The target is a DUF995 domain-containing protein from Caulobacteraceae.

Target sequence: MLPMIFALALSAAPAPQSNAMGGDWVVDLSAKESEPYFKGMSLVLEADGRVTGSFYDSAIEAGRWREARGRTCVSFRTSEGKGPYHTSACLKGGAVEGQTWAEHRNFVFVWNARRATPADRAAPWW

Starting binder sequence: GIQEFKEELLEVLKEFEELDAAPKIDEEKVKELIRIADETYLQIIHAKAEYEESGNGEEEVKMLKELIELYEATKAVGKFVLRKAQNQ

Folding the sequences together gives this model.
């Protein structure tokens, strides 16, 4: 008789998101509508104020979030190779509005993001 | 500017060739170089759109279109090297 199966799920699924800004987003970096350019963003907003995840194929570092003045916003760094990218973004309605400053490139890109679908997550640019 | 974009893509391409020739390919370096090329492409497409809207940037647009072709070639090399690294 076998009463108990000791099943350890070693891979922890991410905790359910308790903040509406959490989850997977498609960031629209297109310069114009006829030439679309998208990148994935995945956000985990932790109860202790940390943000983890990824943006633009890079891990999020030093991510923080706050809810204040009627909005939820994140700030975080990504960095690979050439230098840091600094992102600030806020949830507005069902979308995210943000900007990313690449000081080492003397460039800022201003973007919007929408919720990712399963098809988006299967795309080659994800 | 435009010359800096070209220099960066050519440097990335050179580094892909060096990685491809190495006894063991550093997969994480390949991924980093792909990201660098993609970030340069982002600047290229925004610069091109800006010149197109100015009405006075016909030569710059032509140069930036050529850089998009260079990016596509660079990216193709990067994908090849990445696949090779993942199969070694």
């Amino acid at each position: 008789m076998l009463p108990m199966i000791f099943a350890l799920a070693l891979s922890a699924a991410p905790a359910p998101q308790s903040n509406a800004m959490g989850g997977d987003w498609v960031v629209d970096l297109s310069a114009k509508e006829s030439e679309p350019y998208f990148k994935g963003m995945s956000l985990v907003l932790e109860a202790d104020g940390r943000v983890t995840g990824s943006f633009y194929d890079s891990a999020i570092e030093a991510g923080r979030w706050r809810e204040a003045r009627g909005r939820t916003c994140v700030s975080f760094r990504t960095s690979e190779g050439k230098g840091p990218y600094h992102t600030s973004a806020c949830l507005k309605g069902g979308a995210v509005e943000g900007q990313t400053w690449a000081e080492h490139r003397n460039f800022v890109f201003v973007w919007n993001a929408r919720r990712a679908t399963p098809a988006d997550r299967a795309a080659p640019w994800w | 500017g435009i010359q800096e974009f070209k220099e960066e893509l050519l440097e990335v391409l050179k580094e892909f060739e060096e990685l491809d020739a190495a006894p063991k390919i550093d997969e994480e370096k390949v991924k980093e170089l792909i990201r660098i090329a993609d970030e340069t492409y982002l600047q290229i497409i925004h610069a091109k759109a800006e010149y197109e809207e100015s009405g006075n940037g016909e030569e710059e647009v032509k140069m930036l279109k050529e850089l998009i072709e260079l990016y596509e070639a660079t990216k193709a090399v990067g994908k090849f090297v990445l696949r090779k690294a993942q199969n070694q």

All structures and binding effects described here were predicted by computation, not measured in a laboratory.

Round 1 made two edits to the binder, Glu8Ser and Leu42Asn, and the takeaway was that predicted binding deteriorated sharply. Leu42, on the binder's second helix, had rested against the target's Leu29, Tyr37, Phe107 and Phe109. Asparagine hydrogen-bonded to the Leu29 backbone and still met Tyr37, but lost both phenylalanines, suggesting that a polar amide suited this hydrophobic patch poorly. On the first helix, Ser8 also gave up a salt bridge to the target's Arg105, so either edit could have contributed.

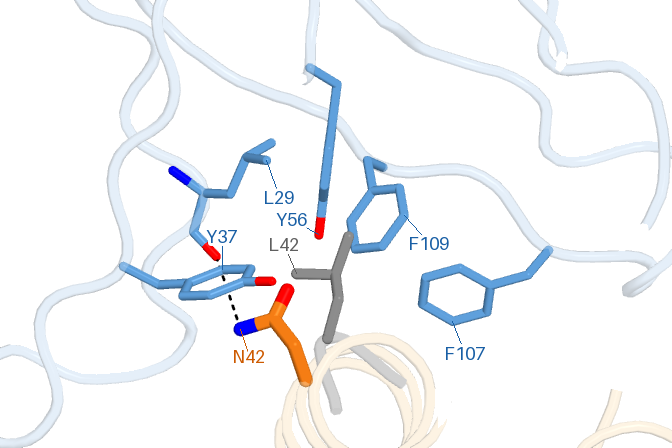
Leu42Asn near the target's Leu29, Tyr37, Phe107 and Phe109, with the old side chain gray, the new one orange and target residues blue. These views use one predicted model apiece and draw its polar contacts as dashes; the text follows the consensus of the predictions, so the two can differ.

Round 2 combined Glu8His, Arg35Gln, Ile36Val and Glu52Ala, which seemed unfavorable to predicted binding relative to the starting design. The binder lost salt bridges from Glu8 to the target's Arg105, from Arg35 to Glu80 and from Glu52 to Lys32. Gln35 found hydrogen bonds to the target's Ser58 and Tyr56 backbone, and Val36 kept isoleucine's contacts, but these apparently did not compensate.

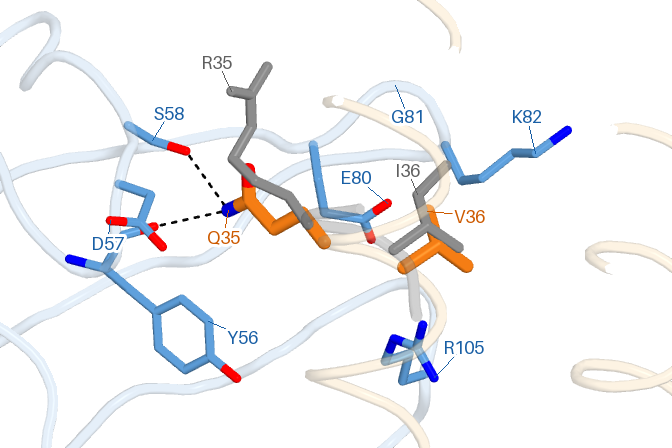
Arg35Gln and Ile36Val near the target's Tyr56, Ser58, Glu80 and Lys82.

Round 3 introduced Glu39Ala and Gln43Arg, which in silico raised affinity for the target. Glu39 had lain against the target's Tyr56 and Tyr85, which alanine only grazed. Arg43 retained contact with the target's Arg105 and Phe107, but exchanged glutamine's hydrogen bonds for the proximity of two positive charges. The contacts did not readily explain the gain, although removing a carboxylate from an aromatic surface may have helped. Both edits were carried forward.

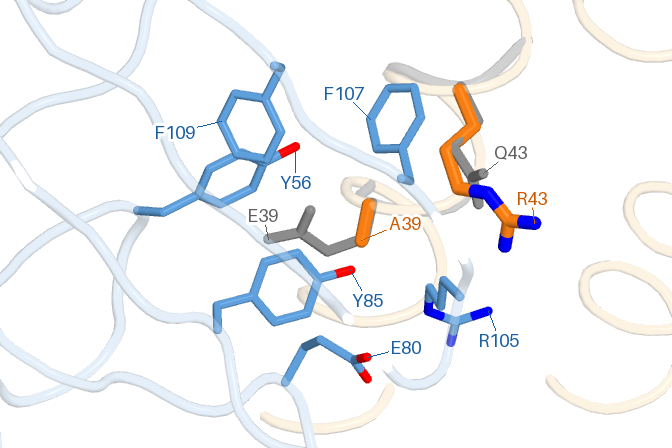
Gln43Arg and Glu39Ala near the target's Tyr56, Tyr85, Arg105 and Phe107.

For Asp38Asn and Lys48Glu in round 4, the takeaway was weaker predicted binding than in the best design so far. Asn38 lost aspartate's salt bridge to the target's Lys39 and its backbone hydrogen bond to Tyr37. Reversing the charge at binder position 48 traded a salt bridge with the target's Glu35 for one with Lys32. That trade looked roughly even, making the neutralized aspartate the likelier cause.

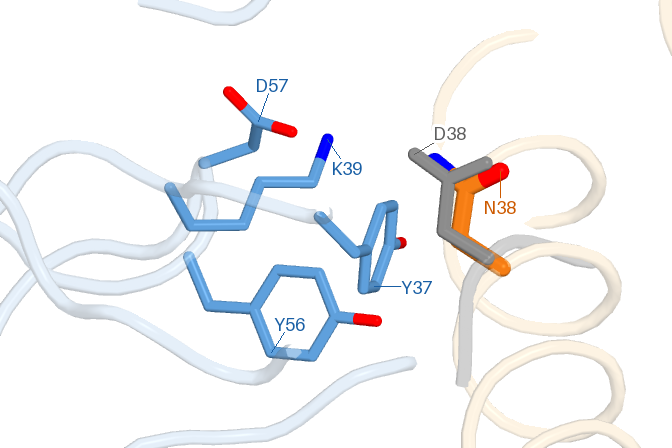
Asp38Asn near the target's Tyr37, Lys39, Tyr56 and Asp57.

In round 5, Glu32Asp and Leu42Arg appeared highly unfavorable to modelled binding. No reliable arrangement of the complex emerged, so new contacts could not be read. The binder's Glu32 had touched only the target's Gly81, whereas Leu42 had sat among aromatic rings, where a long, charged side chain was plausibly hard to accommodate.

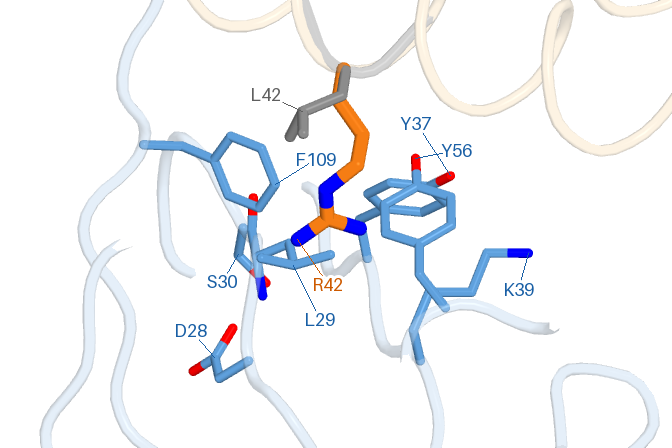
Leu42Arg, laid onto the earlier design's pose, near the target's Leu29, Tyr37 and Phe109.

Round 6 paired Arg35Ser with Glu52Leu, and computed affinity fell steeply. Again the binder's placement was uncertain. Serine was probably too small to replace the packing of Arg35 against the target's Asp57, Ser58 and Glu80, while leucine could not reproduce the salt bridge from Glu52 to the target's Lys32.

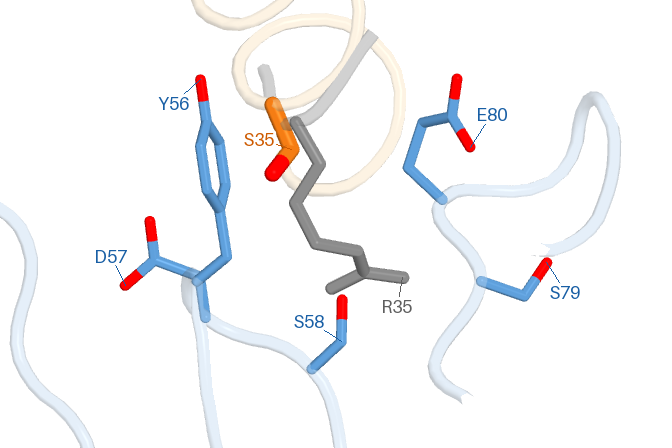
Arg35Ser near the target's Asp57, Ser58 and Glu80.

Round 7 brought together Glu8Val, Tyr41Asn, Leu42Arg and Lys48Tyr, and predicted binding deteriorated greatly. The model gave no dependable binding position. The edits removed charges that had paired with the target's Arg105 and Glu35, along with the Tyr41 ring that had leaned on the target's Tyr37. Leu42Arg, shared with round 5, was a likely contributor.

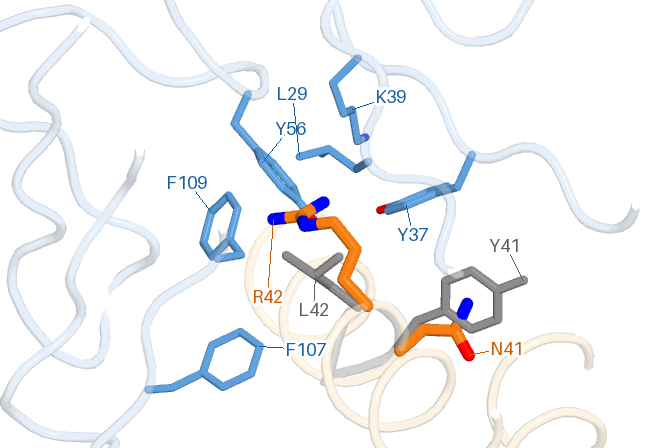
Leu42Arg and Tyr41Asn, laid onto the earlier design's pose, near the target's Tyr37, Phe107 and Phe109.

In round 8, Leu19Ala, Pro23Glu, Glu32Gln and Phe80Arg seemed inconsequential for predicted binding. Binder positions 19, 23 and 80, in the first helix, a loop and the third helix, made no lasting contact with the target before or after. Gln32 touched the target's Gly81 as glutamate had, suggesting that this contact needed no charge. The edits were not kept.

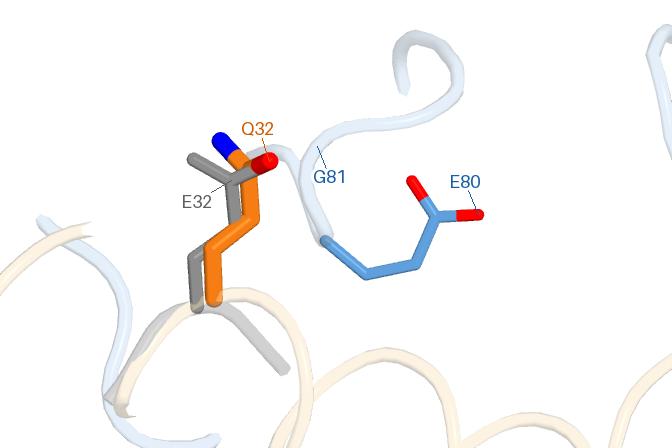
Glu32Gln near the target's Glu80 and Gly81.

Round 9 tested Glu8Leu, Arg43Gln, Ile45Val and Glu52Asp, which in silico lowered affinity. Leu8 could not form a salt bridge with the target's Arg105, and the shorter Val45 kept contact with the target's Ala31 but no longer reached Tyr37. Gln43 regained a hydrogen bond to Arg105, and Asp52 preserved the pairing with the target's Lys32, so positions 8 and 45 were the likelier sources of the decline.

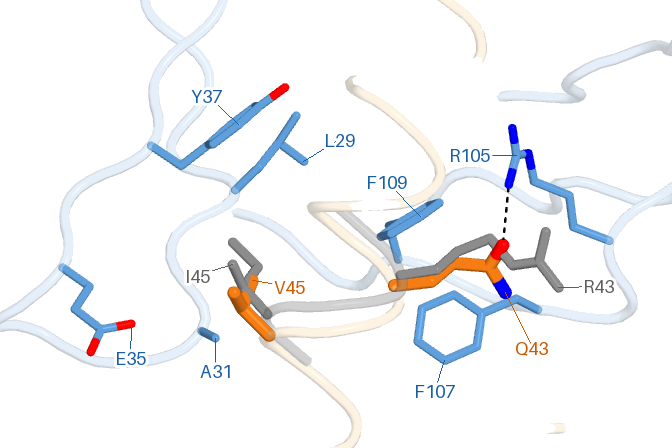
Arg43Gln and Ile45Val near the target's Ala31, Tyr37, Arg105 and Phe107.

The takeaway for Ile45Gln and Glu52Leu in round 10 was a large loss of predicted binding. Gln45 hydrogen-bonded to the target's Glu35 instead of packing against Ala31 and Tyr37, and Leu52 merely brushed Lys32. The binder's Asp38 also lost its salt bridge to the target's Lys39. A new polar bond was apparently a poor return for nonpolar packing and charge pairing.

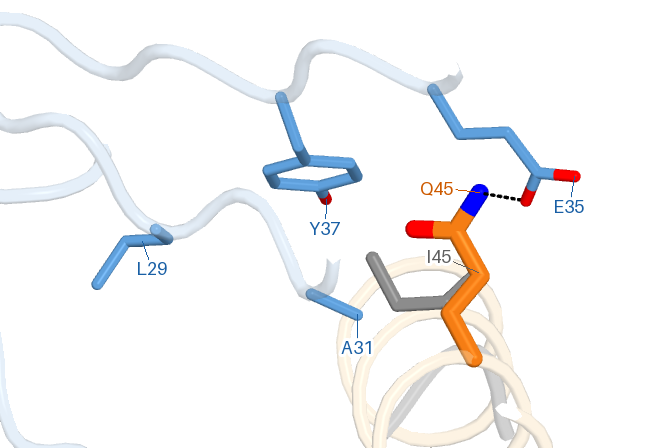
Ile45Gln near the target's Ala31, Glu35 and Tyr37.

Ile36Leu and Leu42Glu, placed in the best design so far in round 11, seemed very unfavorable to computed binding. The complex could not be modelled with confidence. The first edit was a conservative exchange beside the target's Glu80 and Lys82. The second put a carboxylate where leucine had met Tyr37, Phe107 and Phe109, and the cost of stripping water from that charge was the more plausible problem.

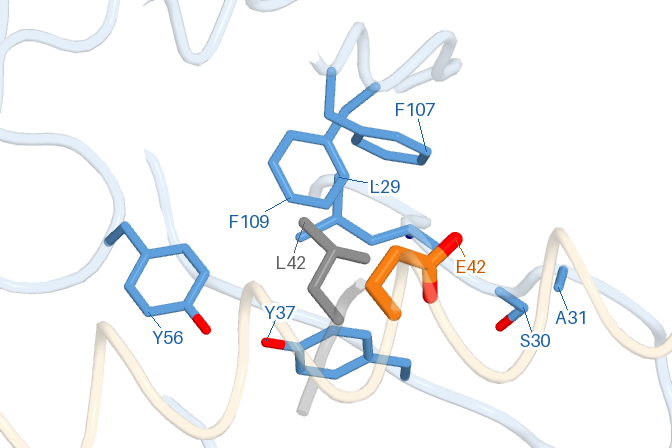
Leu42Glu near the target's Tyr37, Phe107 and Phe109.

Round 12 made Ala39Gly and Leu42Ser, and in silico affinity dropped markedly. Gly39 formed a backbone hydrogen bond with the target's Tyr56, though glycine tends to destabilize helices. Ser42 still touched the target's Tyr37 and Phe109 but lost Phe107, and probably left the hydrophobic patch underfilled.

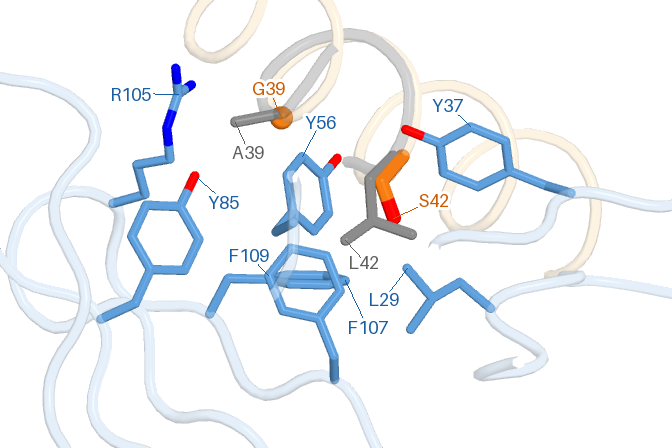
Leu42Ser and Ala39Gly near the target's Tyr37, Tyr56, Phe107 and Phe109.

Round 13 made the single edit His46Tyr, and predicted binding improved. Histidine, on the binder's second helix, had hydrogen-bonded to the backbone of the target's Leu29 and packed against Ala31. Tyrosine lacked that bond in this model, but kept Ala31 and reached Phe107 and Phe109. Its larger ring probably extended the hydrophobic contact around the binder's Leu42. The edit was carried forward.

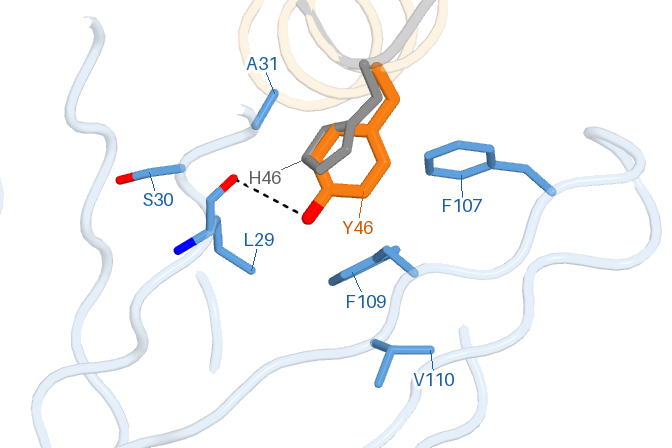
His46Tyr near the target's Leu29, Ala31, Phe107 and Phe109.

In round 14, Glu32Met, Ile36Arg, Arg43Gln and Tyr46Phe seemed to make little difference to predicted binding. Met32 added contact with the target's Glu80. Arg36 and Gln43 formed hydrogen bonds with the target's Arg105, although Arg36 lay near the like charge of Lys82. Phe46 kept the target's Ala31 and Phe107 but lost Phe109. Gains and losses may have cancelled, and the set was not adopted.

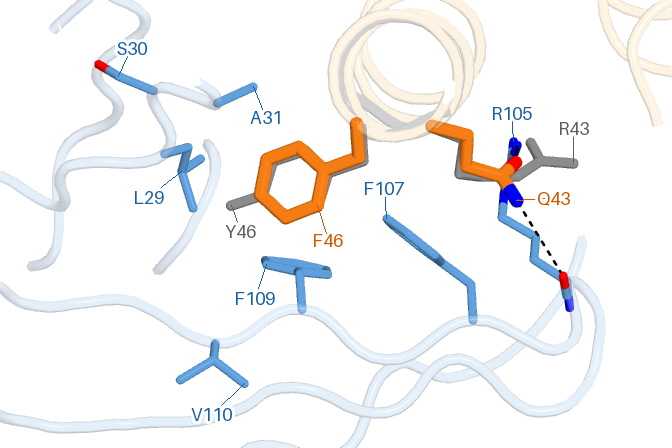
Tyr46Phe and Arg43Gln near the target's Ala31, Arg105, Phe107 and Phe109.

Round 15 tested Arg35Tyr alone, which in silico lowered affinity severely. Tyrosine packed against the target's Tyr56 and Glu80 but lost arginine's contacts with Asp57 and Ser58. A rigid, bulky ring may have fitted poorly between these target loops, though the contacts did not fully account for so large a drop.

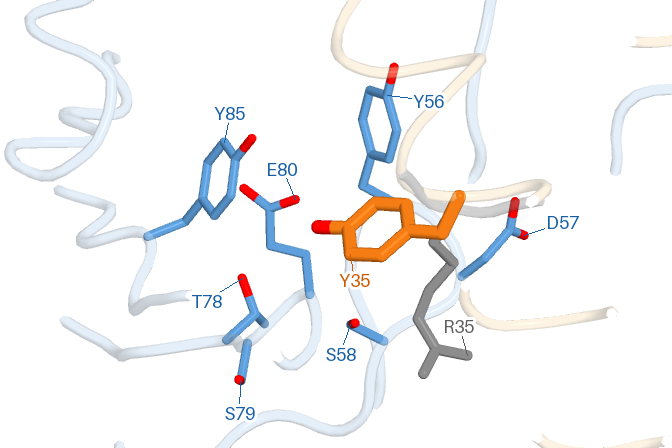
Arg35Tyr near the target's Tyr56, Asp57, Ser58 and Glu80.

The takeaway for Arg43His in round 16 was that predicted binding held steady. Histidine kept the packing against the target's Arg105 and Phe107, avoided the like-charge pairing, and added contact with Phe109 and a hydrogen bond to Tyr85. Elsewhere, binder residues 32, 36 and 38 each lost an interaction, perhaps offsetting these gains. The edit was not retained.

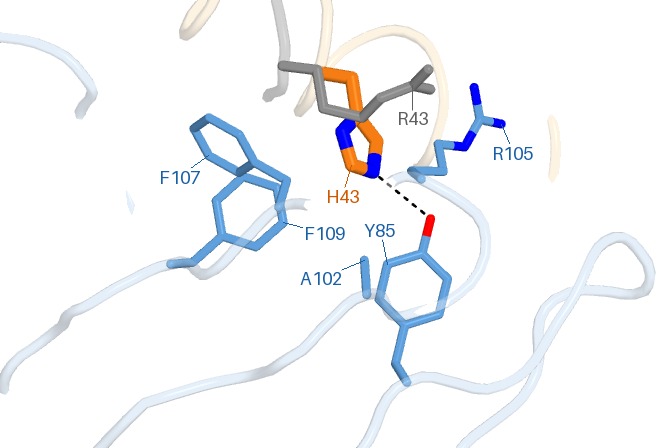
Arg43His near the target's Tyr85, Arg105, Phe107 and Phe109.

Round 17 combined Arg35Val, Ile36Arg, Arg43Gln and Lys48Arg, which appeared favorable to predicted binding. Val35 packed against the target's Tyr56, Asp57 and Glu80. Arg36 kept isoleucine's contacts with Glu80 and Lys82 and added a backbone hydrogen bond to Arg105, while Gln43 bonded to both the side chain and backbone of Arg105. Arg48 preserved the salt bridge to the target's Glu35. Since Arg36 and Gln43 had also appeared in the neutral round 14, the compact valine may have mattered, but no edit was isolated. All four were carried forward.

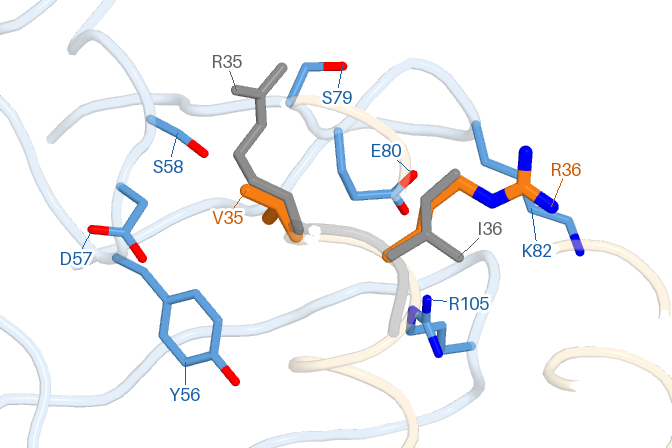
Arg35Val and Ile36Arg near the target's Tyr56, Asp57, Glu80 and Lys82.

Round 18 introduced Glu32Lys, Tyr41Leu, Leu42Met and Arg48Asn, and computed affinity declined. The binder's Lys32 lost contact with the target's Gly81, and Asn48 gave up the salt bridge to Glu35. Leu41 still met the target's Tyr37, while Met42 gained Leu29 and Tyr56 but lost Phe107. The decline was milder than with polar residues at position 42, perhaps because methionine preserved its hydrophobic character.

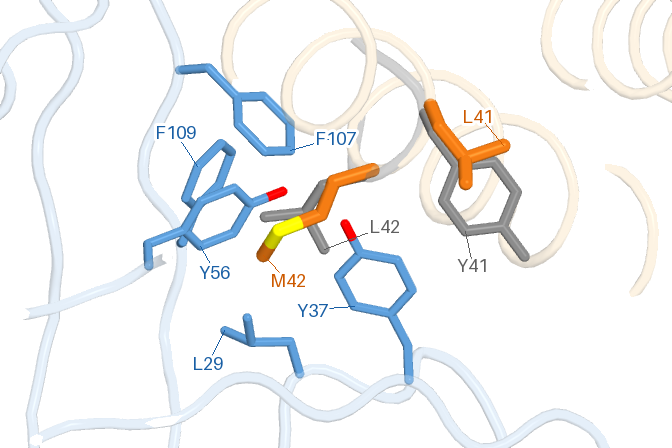
Leu42Met and Tyr41Leu near the target's Leu29, Tyr37, Tyr56 and Phe107.

The design from round 17 was the overall best, with a confidently modelled interface and far better predicted binding than the starting design. It differed from the start by Arg35Val, Ile36Arg, Glu39Ala, His46Tyr and Lys48Arg, position 43 having returned to glutamine.

Final binder sequence: GIQEFKEELLEVLKEFEELDAAPKIDEEKVKELIVRADATYLQIIYARAEYEESGNGEEEVKMLKELIELYEATKAVGKFVLRKAQNQ

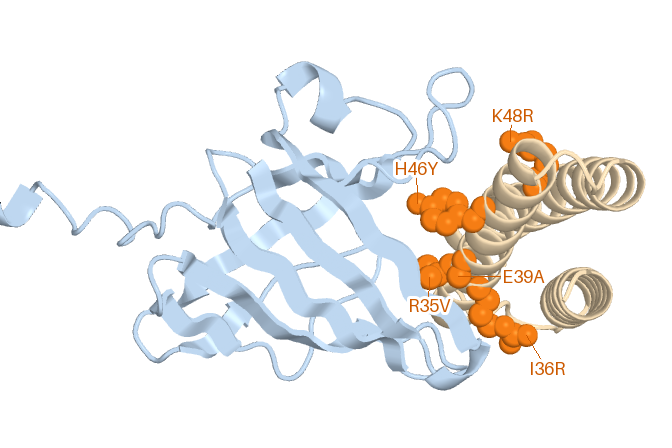
The final complex, with the target pale blue, the binder pale orange and the side chains that differ from the start as orange spheres.

For this target, the predictions favored a binder whose second helix laid hydrophobic side chains across the target's Ala31, Tyr37, Phe107 and Phe109. Leu42 was central, supported by Tyr41, Ile45 and a large aromatic ring at position 46, where tyrosine alone gave a gain. Toward the target's Tyr56, Tyr85 and Glu80, the preferred combination was a small alanine at binder position 39 and a compact valine at 35, with Arg36 alongside. Gln43 offered hydrogen bonds to the target's Arg105, although arginine and histidine were also tolerated at that position.

Around this core, the predictions favored keeping complementary charges: binder Glu8 with target Arg105 and Lys82, binder Asp38 with target Lys39, binder Arg48 with target Glu35, and binder Glu52 with target Lys32. They argued against tyrosine at position 35 and, from edits made only in combination, against serine at 35, shorter or polar residues at 45, loss of those charge pairs and, most consistently, any polar or charged side chain at 42.